# Tuning an antibody Fv against a Burkholderia short-chain dehydrogenase

The target is a short-chain dehydrogenase from Burkholderia, possibly just one domain of the protein.

Target sequence: MNDQSPVWFISGASSGLGRALADAVLERGRRAVVTARRPDSLSDLTGRYGERALASPLDVTDPASIASAVEQARSRFGAIDVLVNGAGCGYLAAI

Starting Fv: VH: EVQLLESGGGLVQPGGSLRLSCAASGFTFSDHKMSWVRQAPGKGLELVSDILSKKYFFATYYSDSVKDRFTISRDDSKNTLYLQMNSLRAEDTAVYYCTVDINRTSTYWGQGTLVTVSS VL: DIQLTQSPSSLSASVGDRVTITCRASQSLDESTGNYLHWYQQKPGKAPKLLIYRTSNLQSGVPSRFSGSGSGTDFTLTISSLQPEDFATYYCQHLGSDDVTFGGGTKVEIK

Predicted complex (target, then binder):
Amino acid sequence: MNDQSPVWFISGASSGLGRALADAVLERGRRAVVTARRPDSLSDLTGRYGERALASPLDVTDPASIASAVEQARSRFGAIDVLVNGAGCGYLAAI
Amino acid sequence: EVQLLESGGGLVQPGGSLRLSCAASGFTFSDHKMSWVRQAPGKGLELVSDILSKKYFFATYYSDSVKDRFTISRDDSKNTLYLQMNSLRAEDTAVYYCTVDINRTSTYWGQGTLVTVSS
Amino acid sequence: DIQLTQSPSSLSASVGDRVTITCRASQSLDESTGNYLHWYQQKPGKAPKLLIYRTSNLQSGVPSRFSGSGSGTDFTLTISSLQPEDFATYYCQHLGSDDVTFGGGTKVEIK
């Protein structure tokens, strides 16, 4: 595996702009944590892109959920290089 | 053949506790999101709680009406889903169904177990 | 939170009638992989039974007189020629990434 590809963290990845961005990022060979409250909805992304995609549960209104999703990202990929607020809130700025 | 068999329902006083179980067979239990759905007498269907598979970190959801009183859990080694119900109220009276999601659809349902909360 | 409103809440019909039940969502249910709006039939004393999944897909063993359609906020279950065994209550369900909700139900009764 090429560990040098950037790691994206995308909130609100189940639909809309967040999903479109997740698809584009992963198609270009980047690594991504893709999130939803029920991330089993993202199984097509993780199936398609394999180990480059991590589907993590995230409730953007819950600081403990945010901390957990960030820790899962760091545990899987070591770092987060790009944060994207696809859910349309400022909670990612506090990470 | 998929089978879901709920148990643990019964009559309980307000403030009491019950633990529901759902024994599952006929599919790979550990791969699937499991849910509890309830139906009060003469009323519609309401999601109570769901729990995702280990792949999704066993993430849980609780409806607002049961948050902090109910706890969903699963034991993948026993193919069993649980619902611990504490601080029960009259409005928790319902038939409780176990369901399994296949391809993001609540495809199979158990027969239900009746919980009656009455003084 | 997404709310599902079913219409009508009840109806009376005769065997052979065409029956249409609607489910309206408070916001779009569209996802890039489709809509996760499902229809269930429930008879008294029995568990719900899946009829239609993801808007329009007929579950195995369900008669072809049942069909579903819709997108966005408006979804329809149709029974093309009502049979005696179809008198039941019908529910829509949205099984979304961030919300799971049921409609209030539509009771179909014999006229």

The site centres on the target's Arg37 and Arg38 loop and the helix that follows, beginning Pro39, Asp40, Ser41. To one side lie a strand from Leu54 to Pro57 and the helical Gln72; to the other, the Ser14 to Gly16 loop and Arg19.

Antibody residues carry VH or VL and are numbered sequentially along each chain; unprefixed residues are the target's. Each mutant is compared with the parent, the best design up to that point. All structures and outcomes here are inferred from computer predictions, and none is measured.

## 1. VH Arg104 to Lys

Swapping VH Arg104 to Lys in CDR-H3 leaves predicted affinity about the same. The arginine rests against Ser41, whereas the lysine finds no steady partner, and some CDR-L3 hydrogen bonds to the target backbone also lapse. VH Asp101 no longer sits close to the like-charged Asp40, which may compensate. The parent stays.

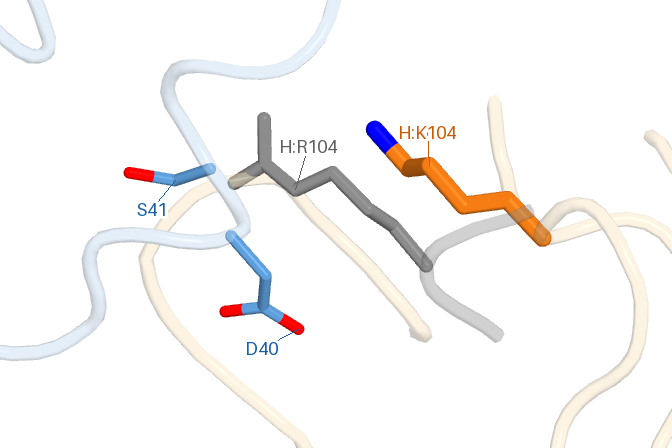
VH Arg104 to Lys near Asp40 and Ser41, with the old side chain gray, the new one orange and target residues blue. The close-ups each come from a single predicted structure, whose polar contacts are dashed; the text counts only contacts that most of the models share.

## 2. VH Tyr56 to Trp

With VH Tyr56 to Trp in CDR-H2, the prediction is essentially level. The indole keeps the tyrosine's packing on Pro39, Asp40 and Ala55, reaches Pro57 and hydrogen-bonds to Asp40. However, VH Leu52 loses Pro39 and VH Phe57 loses Leu54, so the larger ring seems merely to redistribute contact. The tyrosine is kept.

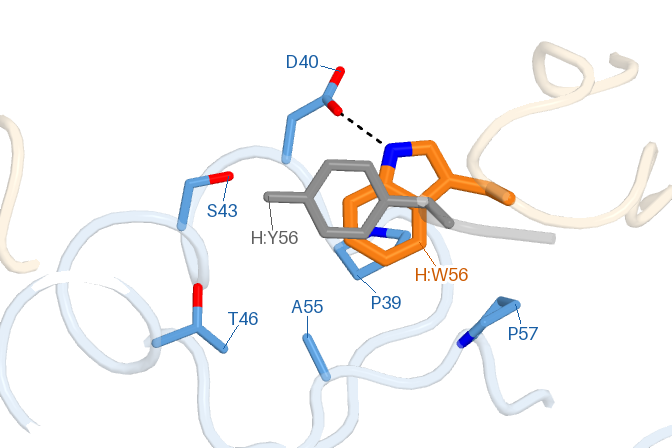
VH Tyr56 to Trp among Pro39, Asp40, Ala55 and Pro57.

## 3. VH Lys33 to Asn

Predicted affinity increases when CDR-H1 takes VH Lys33 to Asn. The lysine holds a positive charge close to Arg38; the neutral amide instead hydrogen-bonds to Asp40, and VH Asp101 gains a salt bridge with Arg38. Trading a repulsion for a hydrogen bond is the likely benefit. This mutant becomes the parent.

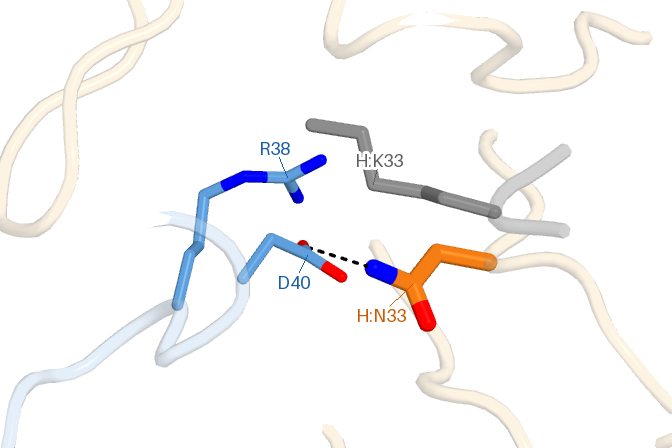
VH Lys33 to Asn beside Arg38 and Asp40.

## 4. VH Leu52 to Gly, VH Tyr56 to Phe, VL Leu95 to Phe

Combining VH Leu52 to Gly, VH Tyr56 to Phe and VL Leu95 to Phe puts the mutant far behind in the prediction, with no reliable pose. In the parent, the two VH residues cover Pro57, the tyrosine also covers Pro39 and Asp40, and VL Leu95 lies against Arg38. Glycine removes nonpolar surface and loosens the backbone, a plausible cost, though any of the swaps could be responsible. None is kept.

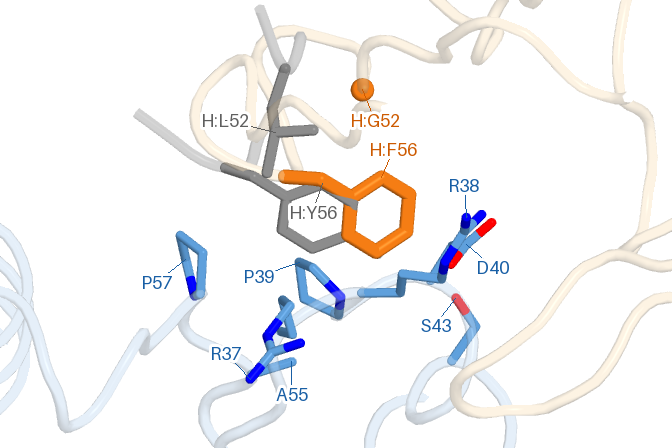
VH Leu52 to Gly and VH Tyr56 to Phe, with Pro39, Asp40 and Pro57.

## 5. VL Ser32 to Arg, VL Thr33 to Ser, VL Ser97 to Trp

Predicted affinity falls sharply with VL Ser32 to Arg, VL Thr33 to Ser and VL Ser97 to Trp, and the model cannot place the Fv with confidence. VL Ser32 normally hydrogen-bonds to Ser14 and touches Arg19, VL Thr33 only grazes the target, and VL Ser97 bonds to Ser41 and the backbone of Arg37 and Arg38. Repulsion from Arg19 or crowding by the indole could each explain the drop. The parent stands.

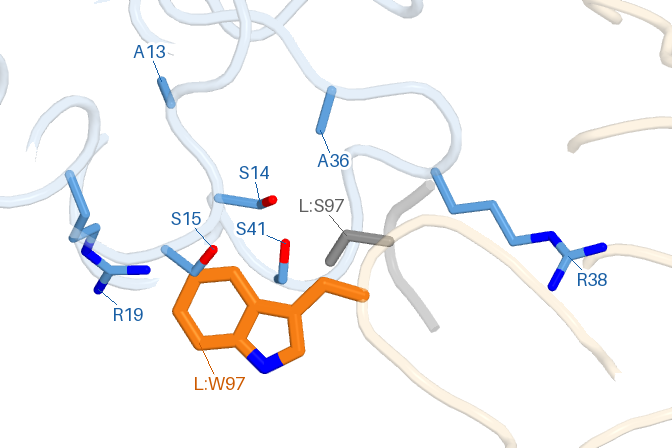
VL Ser97 to Trp near Ser14, Ser15, Arg38 and Ser41.

## 6. VH Asp50 to Arg, VL Leu95 to Ser, VL Asp98 to Asn

The mutant carrying VH Asp50 to Arg, VL Leu95 to Ser and VL Asp98 to Asn has much lower predicted affinity and no dependable pose. The parent's VH Asp50 forms salt bridges with Arg37 and Arg38, VL Leu95 packs against Arg38, and VL Asp98 bonds to the Arg37 backbone. Reversing a charge that faces arginines is the obvious suspect, although it is not tested alone. All three are dropped.

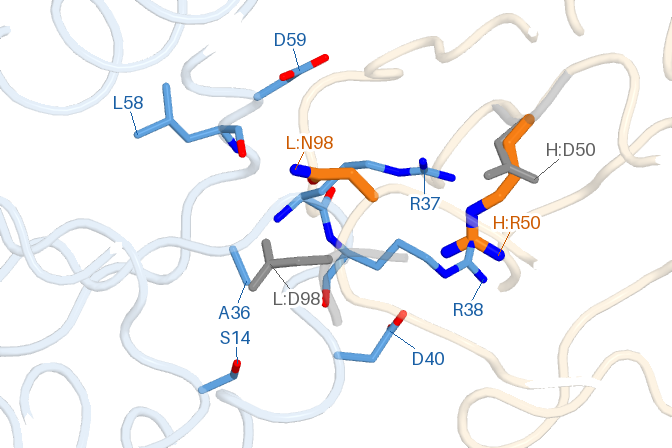
VH Asp50 to Arg and VL Asp98 to Asn near Arg37 and Arg38, with the mutant laid onto the parent's pose.

## 7. VL Val100 to Ala

VL Val100 to Ala, in CDR-L3, makes little difference to predicted affinity. The valine packs against Arg38, which the alanine hardly reaches, and the VH Asp101 salt bridge disappears while VH Arg104 moves onto Arg38. Neither lost contact looks essential. The valine remains.

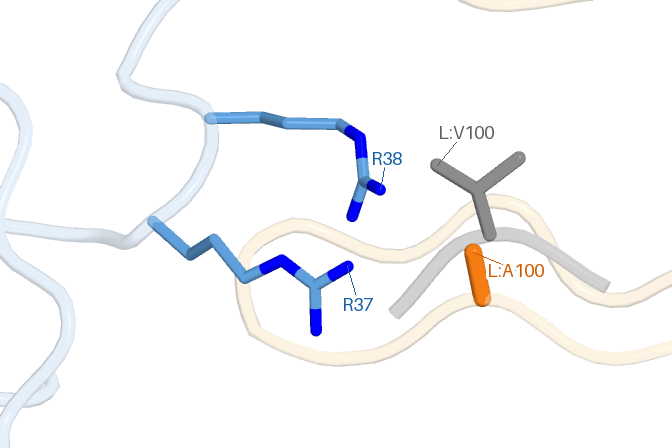
VL Val100 to Ala beside Arg37 and Arg38.

## 8. VL Ser97 to Asn, VL Val100 to Tyr

Together, VL Ser97 to Asn and VL Val100 to Tyr come out behind in the prediction. The asparagine touches Ser14 and keeps the backbone bond to Arg38, but loses the serine's bonds to Arg37 and Ser41. The tyrosine packs on Arg38 as valine does. VL Ser32 also loses its bonds to Ser14, so the added bulk may unsettle both light-chain loops. Neither swap goes forward.

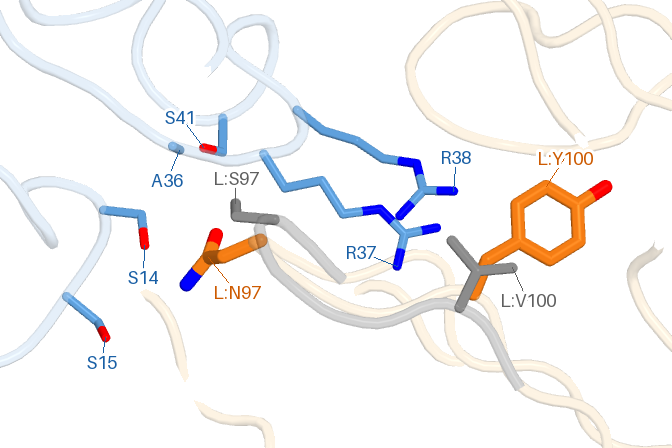
VL Ser97 to Asn and VL Val100 to Tyr, with Ser14, Arg37, Arg38 and Ser41.

## 9. VH Leu52 to Asp, VL Gly96 to Glu

A large decrease in predicted affinity follows VH Leu52 to Asp with VL Gly96 to Glu, and the pose becomes uncertain. The leucine's partner, Pro57, offers a carboxylate little, while the glycine skims Arg38 and may have no room for a side chain. Nearby arginines are apparently not enough to make added acids welcome. The parent is unchanged.

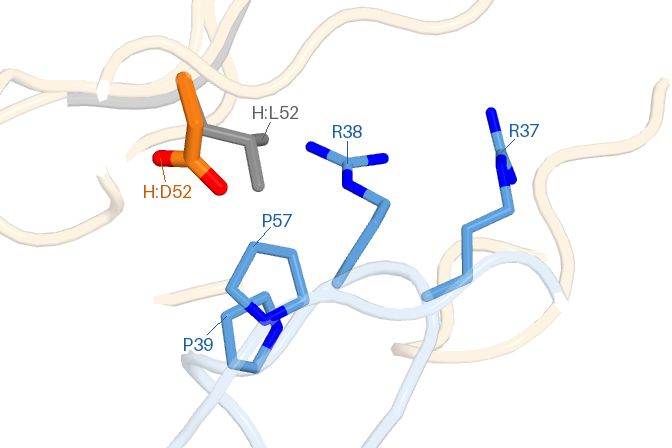
VH Leu52 to Asp near Arg37, Arg38, Pro39 and Pro57.

## 10. VL Ser97 to Lys

VL Ser97 to Lys comes out roughly even in the prediction. The lysine gives up the hydrogen bonds to Ser41 and Arg37 but lies along Ser14, Ser15 and Ser41. The backbone bond to Arg38 survives, which may be why so different a side chain is tolerated. The serine stays.

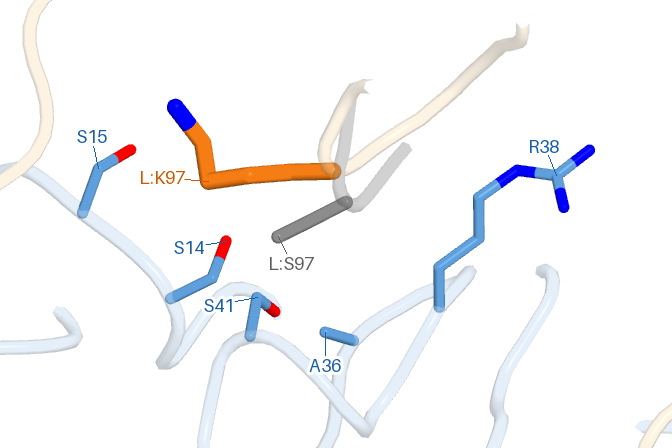
VL Ser97 to Lys among Ser14, Ser15, Arg38 and Ser41.

## 11. VH Thr105 to Ser, VL Ser32 to Tyr

Predicted affinity is higher with VH Thr105 to Ser and VL Ser32 to Tyr. Neither residue at VH 105 makes steady target contact. The tyrosine keeps the backbone bond to Ser14 and the packing on Arg19, while the serine's other bond to Ser14 goes. An aromatic ring can suit an arginine well, but the contacts do not show why the pair helps. Both swaps enter the parent.

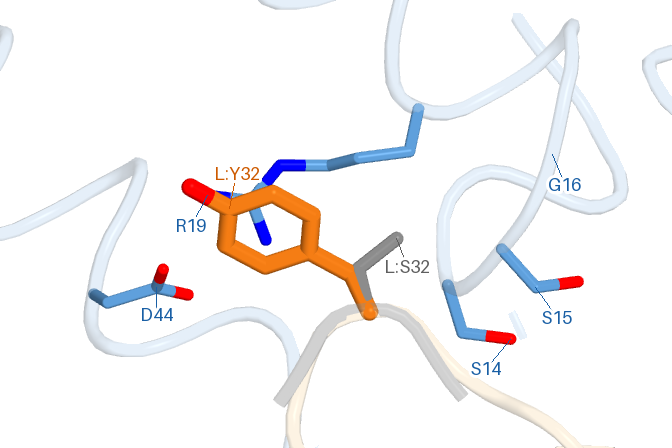
VL Ser32 to Tyr beside Ser14, Ser15, Gly16 and Arg19.

## 12. VL Gly96 to Tyr, VL Val100 to Trp

VL Gly96 to Tyr plus VL Val100 to Trp falls far behind in the prediction. Both original residues only brush the arginine loop. The tyrosine now bonds to the Ser14 backbone and packs on Ser14 and Ser41, and the tryptophan covers Arg38. Yet VH Phe57 leaves Pro57, VH Arg104 leaves Ser41 and VL Glu31 leaves Ser15, as though the rings prop the interface open. The pair is discarded.

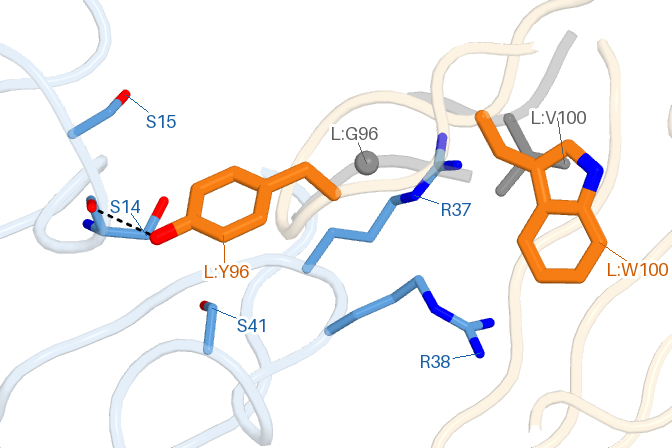
VL Gly96 to Tyr and VL Val100 to Trp, with Ser14, Arg38 and Ser41.

## 13. VH Tyr56 to Lys

On its own, VH Tyr56 to Lys lowers predicted affinity greatly and leaves no convincing pose. The tyrosine spreads over Pro39, Asp40 and Pro57. Since tryptophan is tolerated here, the patch probably needs a broad ring against its prolines, and a possible charge pair with Asp40 is no substitute. The tyrosine is retained.

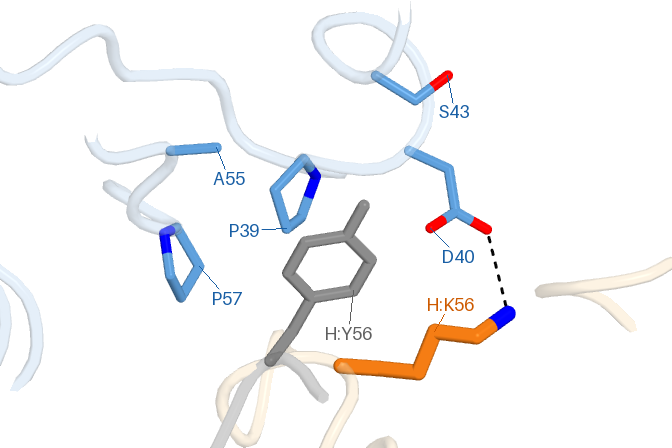
VH Tyr56 to Lys near Pro39, Asp40, Ala55 and Pro57.

## 14. VH Ile102 to Glu, VL Asp30 to Asn, VL Leu95 to Arg

VH Ile102 to Glu, VL Asp30 to Asn and VL Leu95 to Arg together come out ahead in the prediction. VH 102 has no steady target contact and VL 30 just grazes Ser15, before and after. VL Arg95 even replaces packing on Arg38 with a like charge, so local contacts do not explain the gain.

The pose shifts, however. VH Leu52 moves from Pro57 to Pro39 and Asp40, VH Tyr56 trades Pro57 for Ala55, and VH Asp50 releases Arg37. This seating may be the benefit, though no single swap can be credited. The mutant becomes the parent.

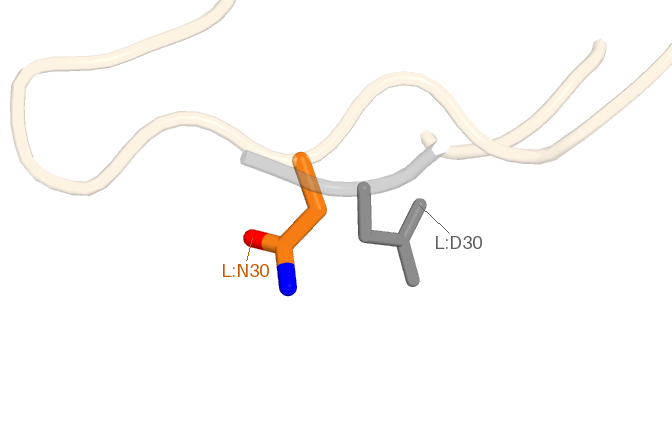
VL Asp30 to Asn, with no target residue close enough to draw.

## 15. VH Asn33 to Asp

Predicted affinity decreases steeply with VH Asn33 to Asp. The hydrogen bond to Asp40 is gone and the aspartate scarcely reaches Arg38. VH Leu52 loses Pro39 and Asp40, and VH Tyr56 loses Ala55, despite new light-chain hydrogen bonds. With lysine also inferior, a neutral donor seems best suited to a spot between opposite target charges. The asparagine stays.

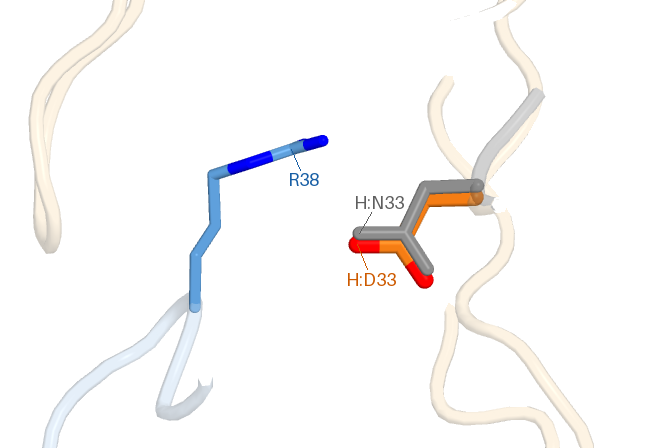
VH Asn33 to Asp near Arg38, with the parent laid onto the mutant's pose.

## 16. VH Asp50 to Glu

Lengthening VH Asp50 to Glu leaves the prediction much where it was. The salt bridge with Arg38 persists, although the longer acid also approaches Asp40. Charge appears to matter more than exact reach, and the aspartate is kept.

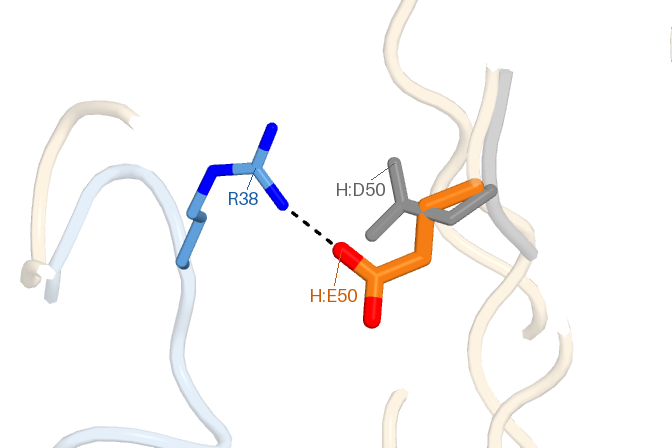
VH Asp50 to Glu beside Arg38.

## 17. VL Ser97 to Ala

Predicted affinity holds steady for VL Ser97 to Ala. The serine's hydrogen bond, now to Ser14, is lost, while the backbone bond to Arg38 remains. As with lysine, the hydroxyl looks dispensable. The parent carries on with serine.

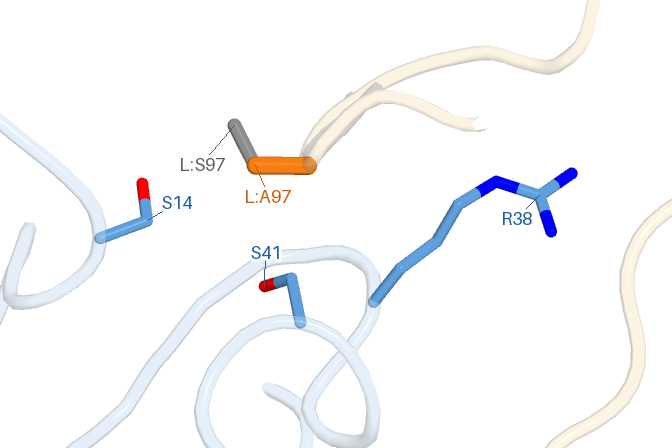
VL Ser97 to Ala near Ser14, Arg38 and Ser41.

## 18. VH Asp101 to Glu, VL Glu31 to Pro

VH Asp101 to Glu with VL Glu31 to Pro brings no clear change in predicted affinity. Either acid at VH 101 sits near Asp40, so that like-charge pairing persists, and neither residue at VL 31 steadily touches the target. The swaps are not adopted.

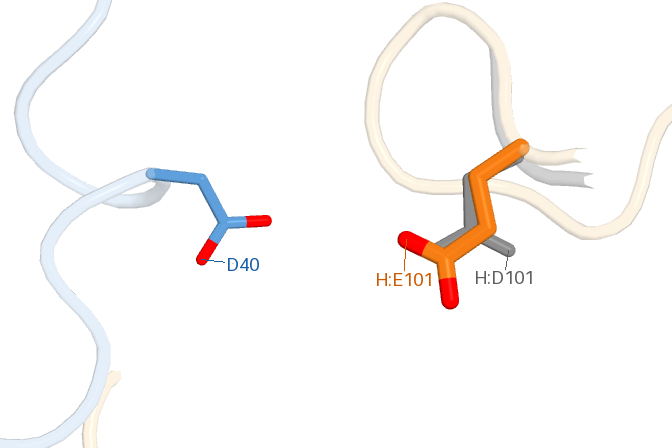
VH Asp101 to Glu beside Asp40.

## What the target wants

The best design is mutant 14, which comes out far ahead of the start in the prediction and has a confidently modelled interface. It carries VH Asn33, Glu102 and Ser105, with VL Asn30, Tyr32 and Arg95.

Final Fv: VH: EVQLLESGGGLVQPGGSLRLSCAASGFTFSDHNMSWVRQAPGKGLELVSDILSKKYFFATYYSDSVKDRFTISRDDSKNTLYLQMNSLRAEDTAVYYCTVDENRSSTYWGQGTLVTVSS VL: DIQLTQSPSSLSASVGDRVTITCRASQSLNEYTGNYLHWYQQKPGKAPKLLIYRTSNLQSGVPSRFSGSGSGTDFTLTISSLQPEDFATYYCQHRGSDDVTFGGGTKVEIK

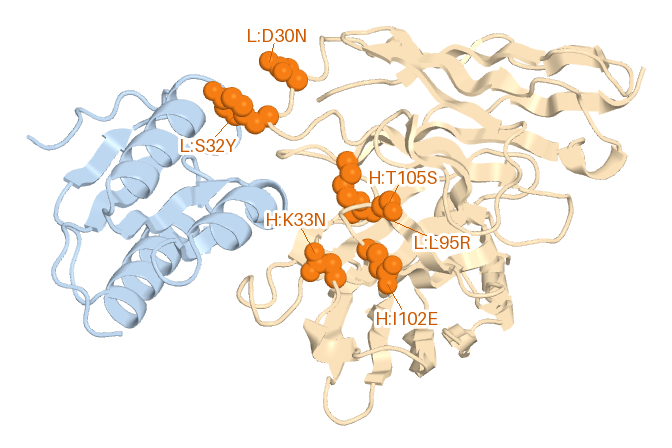
The final complex, with the target pale blue, the Fv pale orange and side chains that differ from the start as orange spheres.

The predictions favor careful matching of the Arg38 and Asp40 charges: an acid at VH 50 for Arg38, and a neutral amide at VH 33 for Asp40, which also pairs with VH Arg104 in the final model. They favor a nonpolar cover from CDR-H2, with leucine at VH 52 and a large aromatic at VH 56 over Pro39, and VH Phe57 along the strand from Leu54 to Pro57. Framework VH Tyr61 lies against Arg37 and Arg38, though it is never varied.

On the light chain, VL 97 and VL 98 hold the arginine loop through backbone hydrogen bonds, and VL 97 accepts serine, alanine or lysine. VL Tyr32 against Arg19 and VL Arg95 are favored only as parts of combinations.

The clearest things to avoid are lysine or aspartate at VH 33 and lysine at VH 56. Less certainly, because these swaps come in groups, the predictions disfavor a positive charge at VH 50, glycine or an acid at VH 52, and large side chains at VL 96 and VL 100.